Target: Large ribosomal subunit protein eL33, from Candidatus Bathyarchaeota archaeon: MRQTSNPSLDEAELKKMKVSELRRLAEELGIESPSKKLKAQLITDILQKQKPPEELVKKRVEPKIEKIVGTILNFKTGMHRQEHHHILIGLPNVDNAESASRYIGRRAVWTSKTGKRIVGRIISVHGRNGTLLGRFRRGLPGQALGSNVEIL

Starting nanobody, the first incumbent, with both chains numbered sequentially: QVQLVETGGGLVQAGGSLRLSCAASGNTFGIQLMGWYRQAPGKQRELVAAINIDGETGYADSVQGRFTISRDNAKNAVYLQMNSLTPEDTAVYFCNAVQQKSGPGYGIQHYWGQGTQVTVSS

A model of the two together, with the target as the first chain:
């Protein structure tokens, strides 16, 4: 019957069941000593067993939430400079100057395909659409255009 | 809301050339950069070449000097000329566009084409 319906029963549906039916369902779910539990306790235990394990979800998500990954959009050169120390960076979910300003001062790290890292910082907001200006300790190579940059 | 269509893939002998094309359509305002990625079997997708609205280009080390990216601003199209191909260039090539989009929840948006197969025989 799972092919056509919700794979779990909600509390209202469980309350309509006989205690004997709830005990059988609890046995199928691996719940301890269902014959010794009151109807209300059986319902609570069945609902808990139907939930996915939350610990795995937390572990998987938490490390990735702490990183923000942007895209290198342009090399901002001064009128007469050719060094790529100043880099325009776009971020997801950052679409205006006010939101972008929260990133001023953060570290930016570009990592090459071979693992070489060049570190910089966000020094200002560029324009009104959320673009950031970063300054890197060394000039980025041309291959950095379009690549990822981490904001820590 | 941006659609990318790649053409030009195929089978070619080592030492040969191919030219890939990609056209962007839909809501293309705000595209800052377009480029090409590739993915060989069992490998991660990698950036091959990019070109921005100012005409600046960047290339992966493995293709520098052999591949040339260019664009047609009027059509929001980008091209990849691939010369001196080797079997190591065999991959699915994906067009990418990067848009800076105003509005709640947007910012940088990446768009991808469906990919075009390039196969280089020895």
């Amino acid at each position: 019957m799972r092919q056509t319906s919700n794979p779990s029963l909600d509390e209202a549906e469980l309350k309509k069941m006989k205690v004997s039916e709830l005990r059988r369902l609890a046995e199928e779910l691996g719940i301890e000593s269902p014959s010794k539990k009151l109807k209300a306790q059986l319902i609570t235990d069945i609902l808990q067993k139907q939930k996915p394990p939350e610990e795995l979800v937390k572990k998987r998500v938490e490390p990735k939430i702490e990183k923000i990954v942007g895209t290198i959009l342009n090399f901002k050169t001064g009128m007469h400079r050719q060094e790529h120390h100043h880099i325009l960076i776009g971020l997801p979910n950052v679409d205006n100057a006010e939101s972008a300003s929260r990133y001023i001062g953060r570290r930016a790290v570009w990592t090459s395909k071979t693992g070489k890292r060049i570190v910089g910082r966000i020094i200002s907001v560029h324009g009104r659409n959320g673009t950031l200006l970063g300054r890197f300790r060394r000039g980025l190579p041309g291959q950095a255009l379009g690549s990822n940059v981490e904001i820590l | 809301q941006v659609q990318l269509v790649e053409t030009g893939g195929g089978l070619v002998q080592a030492g040969g050339s191919l030219r890939l094309s990609c056209a962007a359509s839909g809501n293309t305002f705000g595209i800052q950069l377009m480029g090409w990625y590739r993915q060989a079997p069992g490998k991660q997708r990698e950036l091959v070449a990019a070109i921005n609205i100012d005409g600046e280009t960047g290339y992966a080390d493995s293709v520098q000097g052999r591949f040339t990216i260019s664009r047609d601003n009027a059509k929001n199209a980008v091209y990849l000329q691939m010369n001196s191909l080797t079997p190591e260039d065999t991959a699915v090539y994906f067009c990418n566009a990067v848009q800076q989009k105003s509005g709640p929840g947007y910012g940088i948006q990446h768009y991808w084409g469906q990919g075009t197969q390039v196969t280089v025989s020895s």

The structures and the binding outcomes below are all computed from modelled complexes of nanobody and target; none of them has been measured.

## Trial 1: L33R + Y59I + G103S

For the mutant L33R + Y59I + G103S, the prediction is a binder likely far looser than the incumbent, which stays in place. In the incumbent, L33 in CDR1 packs against target L145 and G146, Y59 in CDR2 only grazes G142 and Q143, and the backbone of G103 in CDR3 hydrogen-bonds to D95. The model finds no dependable placement for the mutant, so no new contacts can be read. A charged arginine in place of a greasy leucine beside L145 is a plausible cause, but the three substitutions are not separated.

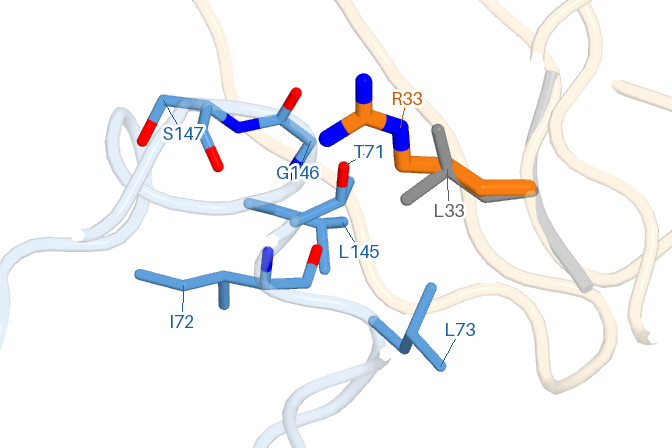
L33R laid onto the earlier design's pose, with the old side chain in gray, the new one in orange and target residues T71, I72, L73, L145, G146 and S147 in blue. Each close-up shows one of several predicted models, with close polar atoms joined by dashes; a bond that most other predictions lack is treated as absent in the text.

## Trial 2: G105T + G107A

The binder with G105T + G107A is predicted to underperform the incumbent by a wide margin, and the incumbent is kept. Both glycines sit in CDR3. G105 lightly touches target N93, while G107 lies close to L91, N93, V94 and D95 without firm contact. The mutant has no reliable modelled pose. Both substitutions add bulk where the loop runs close to the target, which may be the trouble, though the pair cannot say which one matters.

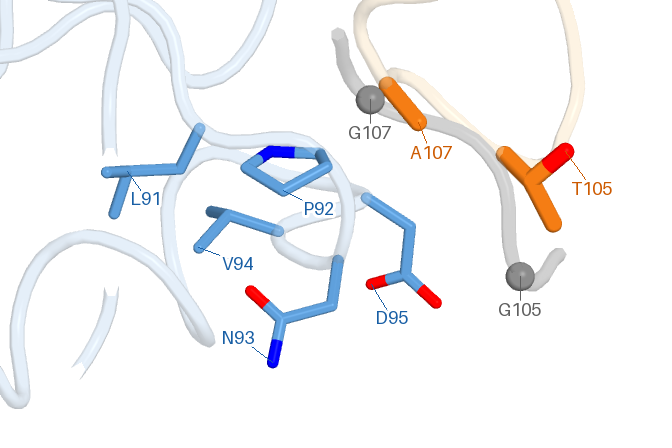
G107A and G105T, with target residues L91, P92, N93, V94 and D95.

## Trial 3: N52F

Binding to the target is examined for N52F alone, and the predicted result is a large loss relative to the incumbent, which remains the reference. N52 in CDR2 uses its side chain to hydrogen-bond to the backbone of target L73 and to N74. Phenylalanine is aromatic and cannot make those hydrogen bonds with its side chain, which probably explains much of the loss. The model offers no trustworthy pose to show what F52 does instead.

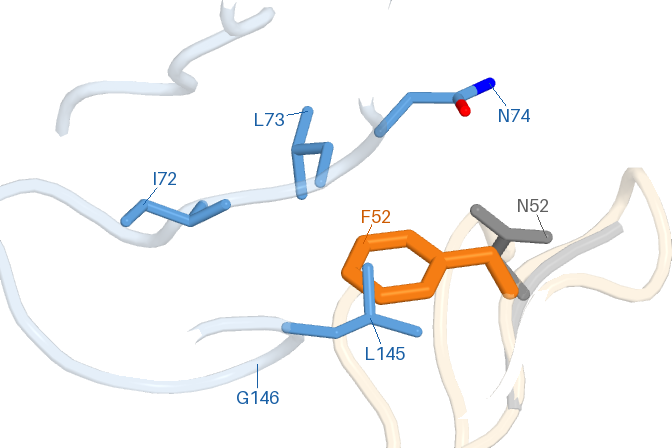
N52F laid onto the earlier design's pose, with target residues I72, L73, N74, L145 and G146.

## Trial 4: Q32R + G58N + G105Y

The Q32R + G58N + G105Y mutant is set against the incumbent, and its predicted binding is far inferior; the incumbent stands. On paper, two positions gain contacts. R32 in CDR1 still packs against target L73 and adds a hydrogen bond to the backbone of L91. N58 in CDR2, where glycine made only light contact, now hydrogen-bonds to N74 and packs against L145. Y105 in CDR3, however, holds no steady contact, and the whole binder sits in a different pose. The new contacts therefore belong to another arrangement, and they don't explain the poor result.

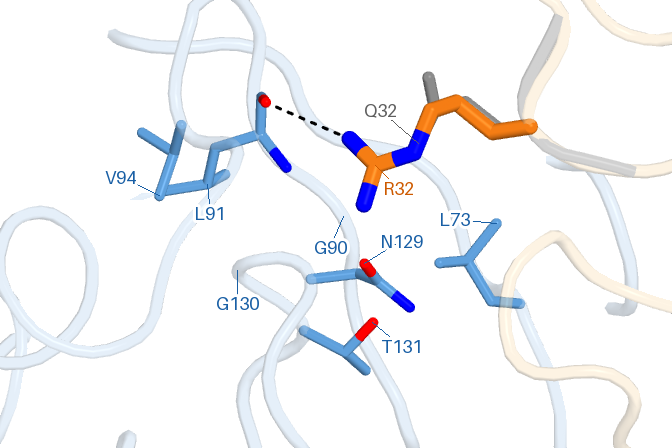
Q32R, with the old binder laid onto the new pose and target residues L73, G90, L91, V94, N129, G130 and T131.

## Trial 5: T57V + H110T

For T57V + H110T, the prediction is again a binder likely far looser than the incumbent, which is retained. T57 in CDR2 touches target G142 and L145 only lightly. H110, near the end of CDR3, does more, hydrogen-bonding to T71 and packing against it. No confident placement emerges for the mutant. Threonine is smaller than histidine and may not fill the same space against T71, but T57V changes at the same time and could share the blame.

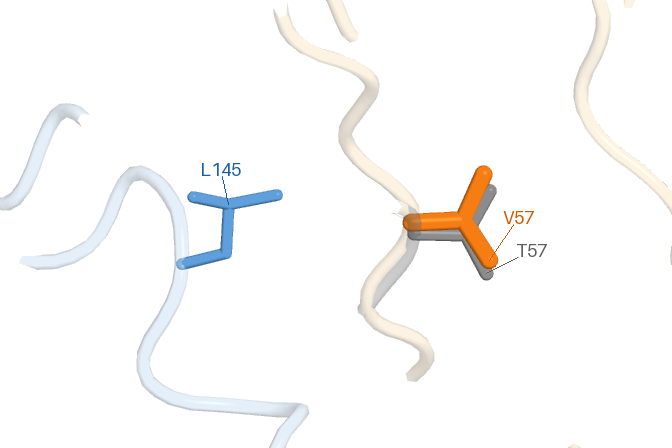
T57V, with target residue L145.

## Trial 6: N52E + Y59R

The binder with N52E + Y59R is predicted to underperform the incumbent badly, so the incumbent continues. N52 is the CDR2 residue that hydrogen-bonds to the backbone of target L73 and to N74; Y59 merely brushes G142 and Q143. The mutant's pose is unresolved. Glutamate is polar, like asparagine, but longer and negatively charged, so polarity alone may not be enough at position 52. The simultaneous change at 59 leaves that as a suggestion.

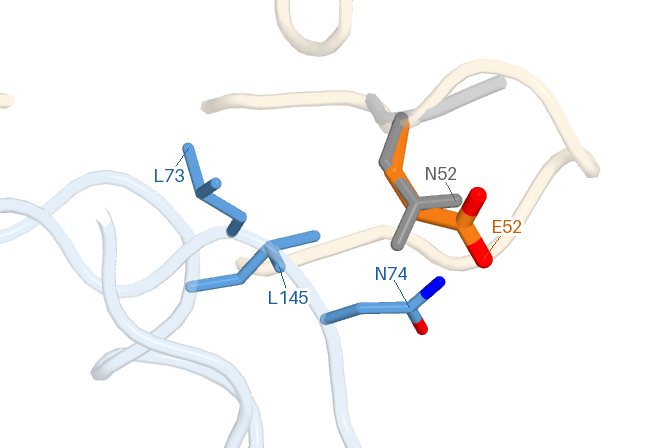
N52E laid onto the earlier design's pose, with target residues L73, N74 and L145.

## Trial 7: K101R

Binding to the target is examined for K101R, and the predicted result is rough parity with the incumbent, which is not replaced. K101 in CDR3 lies at the margin of the interface, just touching target D95, and R101 does the same. The substitution keeps the positive charge and the slight contact, which fits the lack of any clear effect.

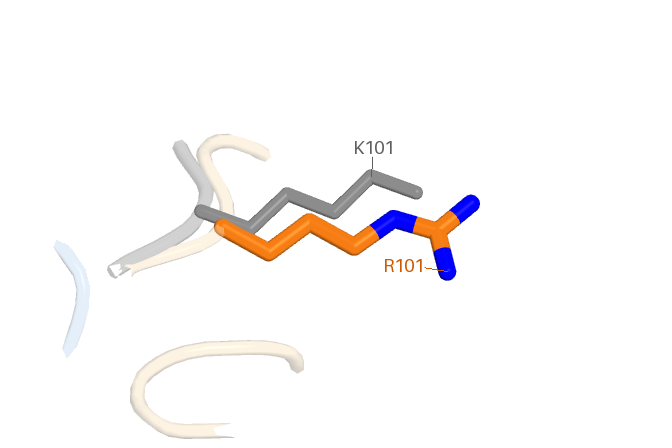
K101R, with no target residue close enough to be drawn.

## Trial 8: G107T

The G107T mutant is set against the incumbent, and its predicted binding is far inferior; the incumbent is unchanged. This substitution stands alone, so the loss belongs to position 107. The glycine sits in CDR3 beside target L91, N93, V94 and D95, making only light contact. Threonine brings a larger side chain into that neighborhood, and crowding is the likeliest reading, although the model yields no reliable pose that would show it.

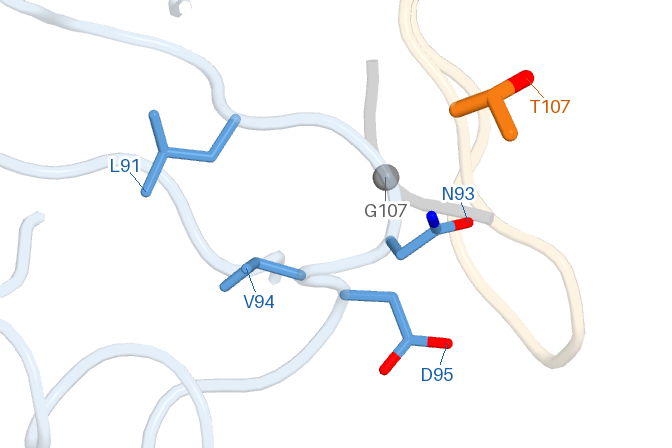
G107T, with target residues L91, N93, V94 and D95.

## Trial 9: Y59Q

For Y59Q, the prediction is a binder likely about on par with the incumbent, which keeps its place. Y59 in CDR2 lightly touches target G142 and Q143; Q59 retains only the light touch on Q143. Swapping a large aromatic side chain for a smaller polar one changes little here, presumably because the tyrosine contributes little to begin with.

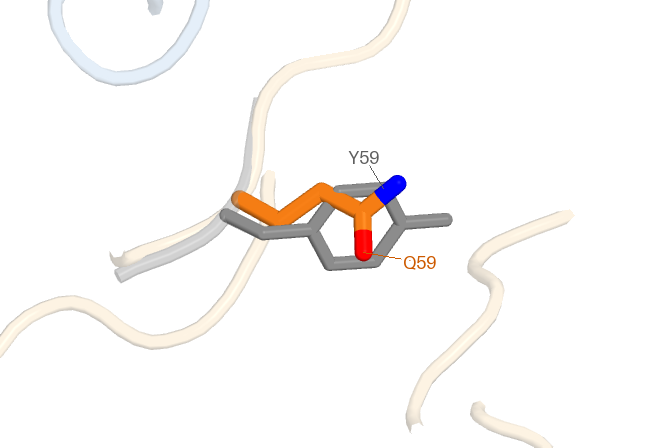
Y59Q, with no target residue close enough to be drawn.

## Trial 10: V98S

The binder with V98S is predicted to underperform the incumbent by a wide margin, and the incumbent holds. V98, early in CDR3, packs against target T71. Serine is smaller and more polar, so it offers less greasy surface for that packing, a reasonable explanation for a loss that rests on this one substitution. The mutant has no well-defined pose to confirm it.

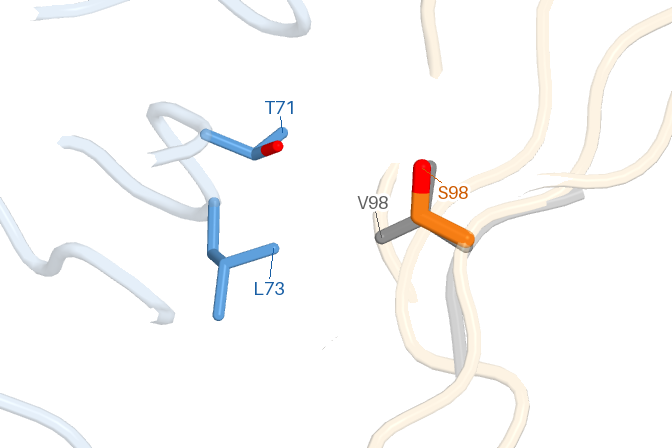
V98S, with target residues T71 and L73.

## Trial 11: L33I + T57L + G107Y

Binding to the target is examined for L33I + T57L + G107Y, and the predicted result is a large loss relative to the incumbent, which is carried on. I33 keeps the packing against target L145 and G146 and adds L73, while L57 touches G142 and L145 as lightly as T57 did. Y107 moves away from the glycine's old neighbors and packs against P7. The pose shifts with it: Q32 gives up L73, Y37 loses its hydrogen bond to the backbone of G146, and L47 exchanges G146 for Q143. Q100 gains a hydrogen bond to T131. The bulky tyrosine may be driving the shift, but three substitutions are in play.

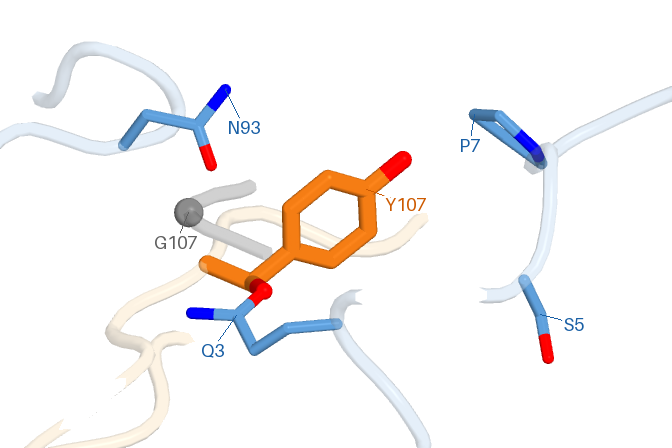
G107Y, with the old binder laid onto the new pose and target residues Q3, S5, P7 and N93.

## Trial 12: G58N + H110Q

The G58N + H110Q mutant is set against the incumbent, and its predicted binding is far inferior, leaving the incumbent as it was. G58 in CDR2 lightly touches target G142, Q143 and L145, and H110 in CDR3 hydrogen-bonds to and packs against T71. With no dependable pose, the fate of these contacts is unknown. Glutamine is polar but lacks histidine's aromatic ring, which may weaken the packing on T71; G58N may matter just as much.

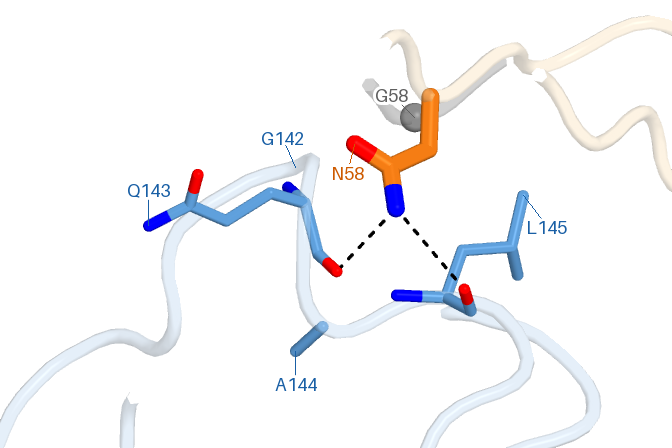
G58N, with target residues G142, Q143, A144 and L145.

## Trial 13: G105P

For G105P, the prediction is a binder likely tighter than the incumbent, and this mutant becomes the new incumbent. P105 itself makes no steady contact with the target, losing even the light touch on N93. The change shows next door, where Y106 now packs against target N93 and D95, while the backbone hydrogen bond from G103 to D95 disappears. Proline is more rigid than glycine and may help hold CDR3 in a useful shape, an indirect benefit that the contacts only hint at.

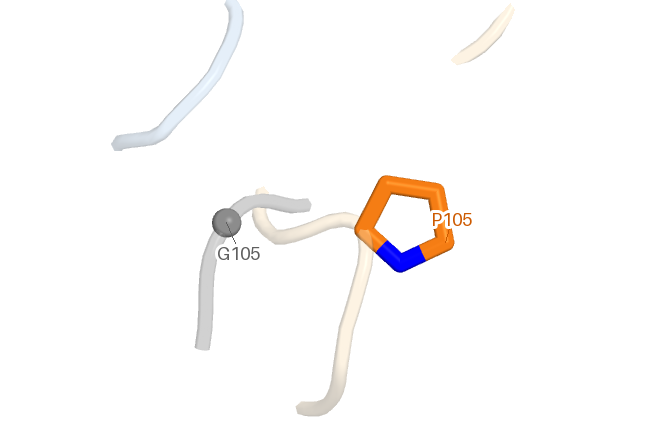
G105P, with the old binder laid onto the new pose and no target residue close enough to be drawn.

## Trial 14: A50Y + G107L

The binder with A50Y + G107L is predicted to underperform the incumbent severely, so the G105P design is kept. A50 in CDR2 packs its small side chain against target L145, and G107 lies close to L91, P92, N93, V94 and D95. Both substitutions put much larger side chains into occupied surroundings. Crowding is a fair inference, but no reliable pose is available and the two effects are not separated.

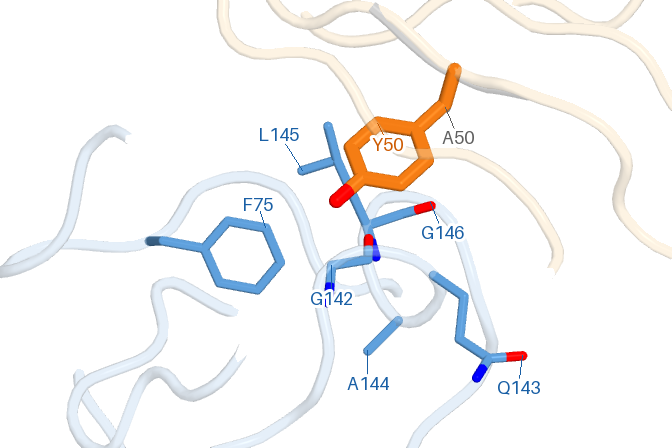
A50Y laid onto the earlier design's pose, with target residues F75, G142, Q143, A144, L145 and G146.

## Trial 15: G58L + V98I

Binding to the target is examined for G58L + V98I, and the predicted result is a large loss relative to the incumbent, still the G105P design. L58 packs against target M79 and G142, and I98 packs against L73 and G146 as well as T71. N52 and E56 also reach M79, with N52 packing against N74 too. Against these gains, L33 loses G146, and L47 loses both G146 and S147. The larger side chains may displace that framework packing, though more contact at the substituted sites clearly does not guarantee a better prediction.

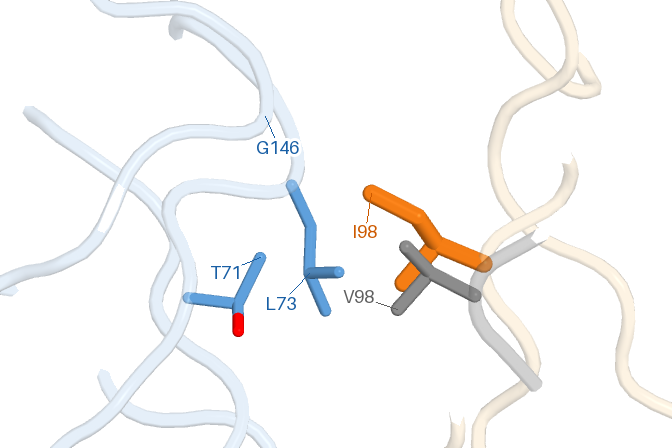
V98I, with target residues T71, L73 and G146.

## Trial 16: K101R + S102R + Y106H

The K101R + S102R + Y106H mutant is set against the incumbent, and its predicted binding is superior; all three substitutions are carried forward. In CDR3, R101 still only skims target D95. R102 replaces a lightly touching serine with a hydrogen bond to N129 and packing against it. H106 keeps the backbone pairing with N93 and the packing on N93 and D95, and adds a hydrogen bond to D95. The backbone hydrogen bond from G103 to D95 also returns. Extra polar contact probably helps. K101R was neutral alone in the starting design, but the shares of S102R and Y106H are not resolved.

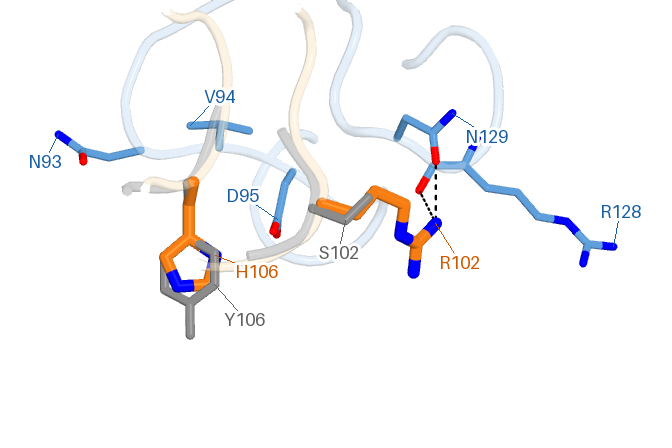
Y106H and S102R, with target residues N93, V94, D95, R128 and N129.

## Trial 17: Q32E + Q100L + H110E

For Q32E + Q100L + H110E, the prediction is a binder likely far looser than the incumbent, which is retained. E32 only skims target L73, where Q32 packed. L100 loses the side-chain hydrogen bonds to N129 and the backbone of V94, as expected of a nonpolar residue, and E110 loses the hydrogen bond to T71. Packing by L33 on G146 and by L47 on G146 and S147 goes as well. The losses are broad, and no single substitution can be held responsible.

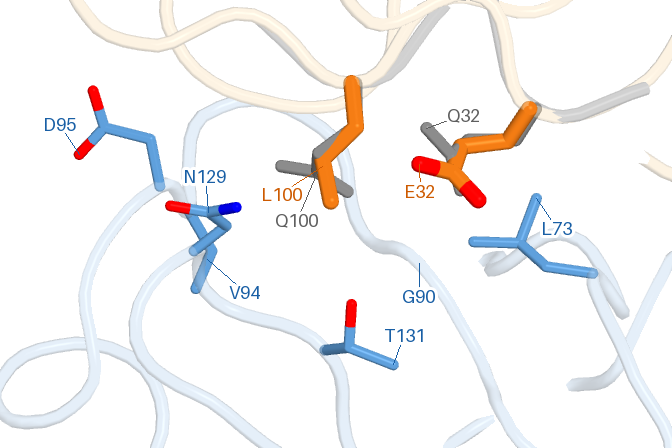
Q100L and Q32E, with target residues L73, G90, V94, D95, N129 and T131.

## Trial 18: E56Q + I108V

The binder with E56Q + I108V is predicted to outbind the incumbent, and it takes over that role. Q56 in CDR2 keeps the hydrogen bond to the backbone of target F75, adds one to N74, and packs against F75. V108 in CDR3 keeps its backbone pairing with L91 and its packing on G90 and L91, but gives up L73. Elsewhere, R102 gains a hydrogen bond to the backbone of D95, while Q100 loses its packing on N129. The uncharged glutamine seems to suit this polar site, but the pair is not separated.

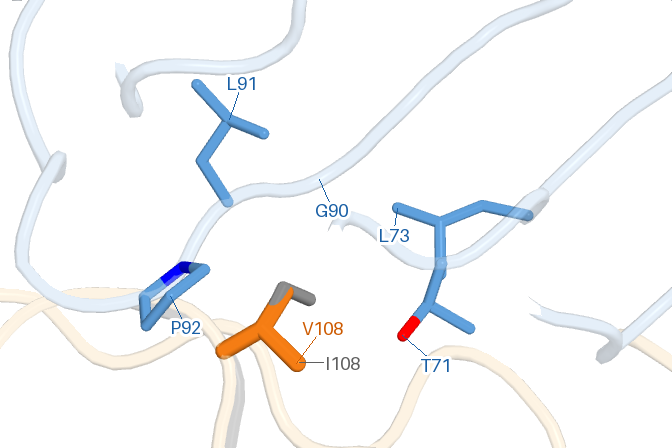
I108V, with target residues T71, L73, G90, L91 and P92.

The overall best design carries E56Q, K101R, S102R, G105P, Y106H and I108V, and it is predicted to bind far better than the starting nanobody: QVQLVETGGGLVQAGGSLRLSCAASGNTFGIQLMGWYRQAPGKQRELVAAINIDGQTGYADSVQGRFTISRDNAKNAVYLQMNSLTPEDTAVYFCNAVQQRRGPPHGVQHYWGQGTQVTVSS

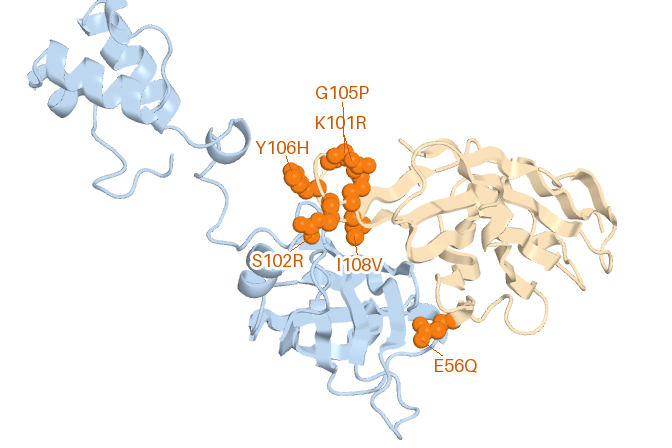
The whole final complex, with the target in pale blue, the binder in pale orange, and the side chains that differ from the start as orange spheres.

## What this target wants from a binder

The predictions favor a binder that pairs small, greasy contacts with well-placed polar ones. Around target T71, L73, L145 and G146, they favor compact nonpolar side chains: L33, A50 and V98. Only V98 has single-substitution evidence, from the loss with serine. Position 108 accepts valine in a winning pair.

Along L73, N74 and F75, the predictions favor polar side chains that hydrogen-bond. N52 is the clearest case, since phenylalanine alone is costly; Q56 looks favorable, though it arrived with I108V. Near V94, D95, R128 and N129, Q100, R102 and H106 supply polar contacts, with R102 and H106 credited only as part of a group. H110 is best left alone for now: threonine, glutamine and glutamate all coincide with large losses, but always alongside other changes.

The CDR3 glycines are not interchangeable. G107 is best kept, as threonine alone is strongly unfavorable and every other replacement tried falls in a losing group. Position 105 favors proline. Positions 59 and 101 tolerate the single changes Y59Q and K101R, so they offer little leverage.

The things to avoid are bulk at 107, loss of the hydrogen bonds at 52, and a polar replacement at 98. New contacts deserve caution too, because several losing mutants gain some while the pose shifts or the L33 and L47 packing is lost.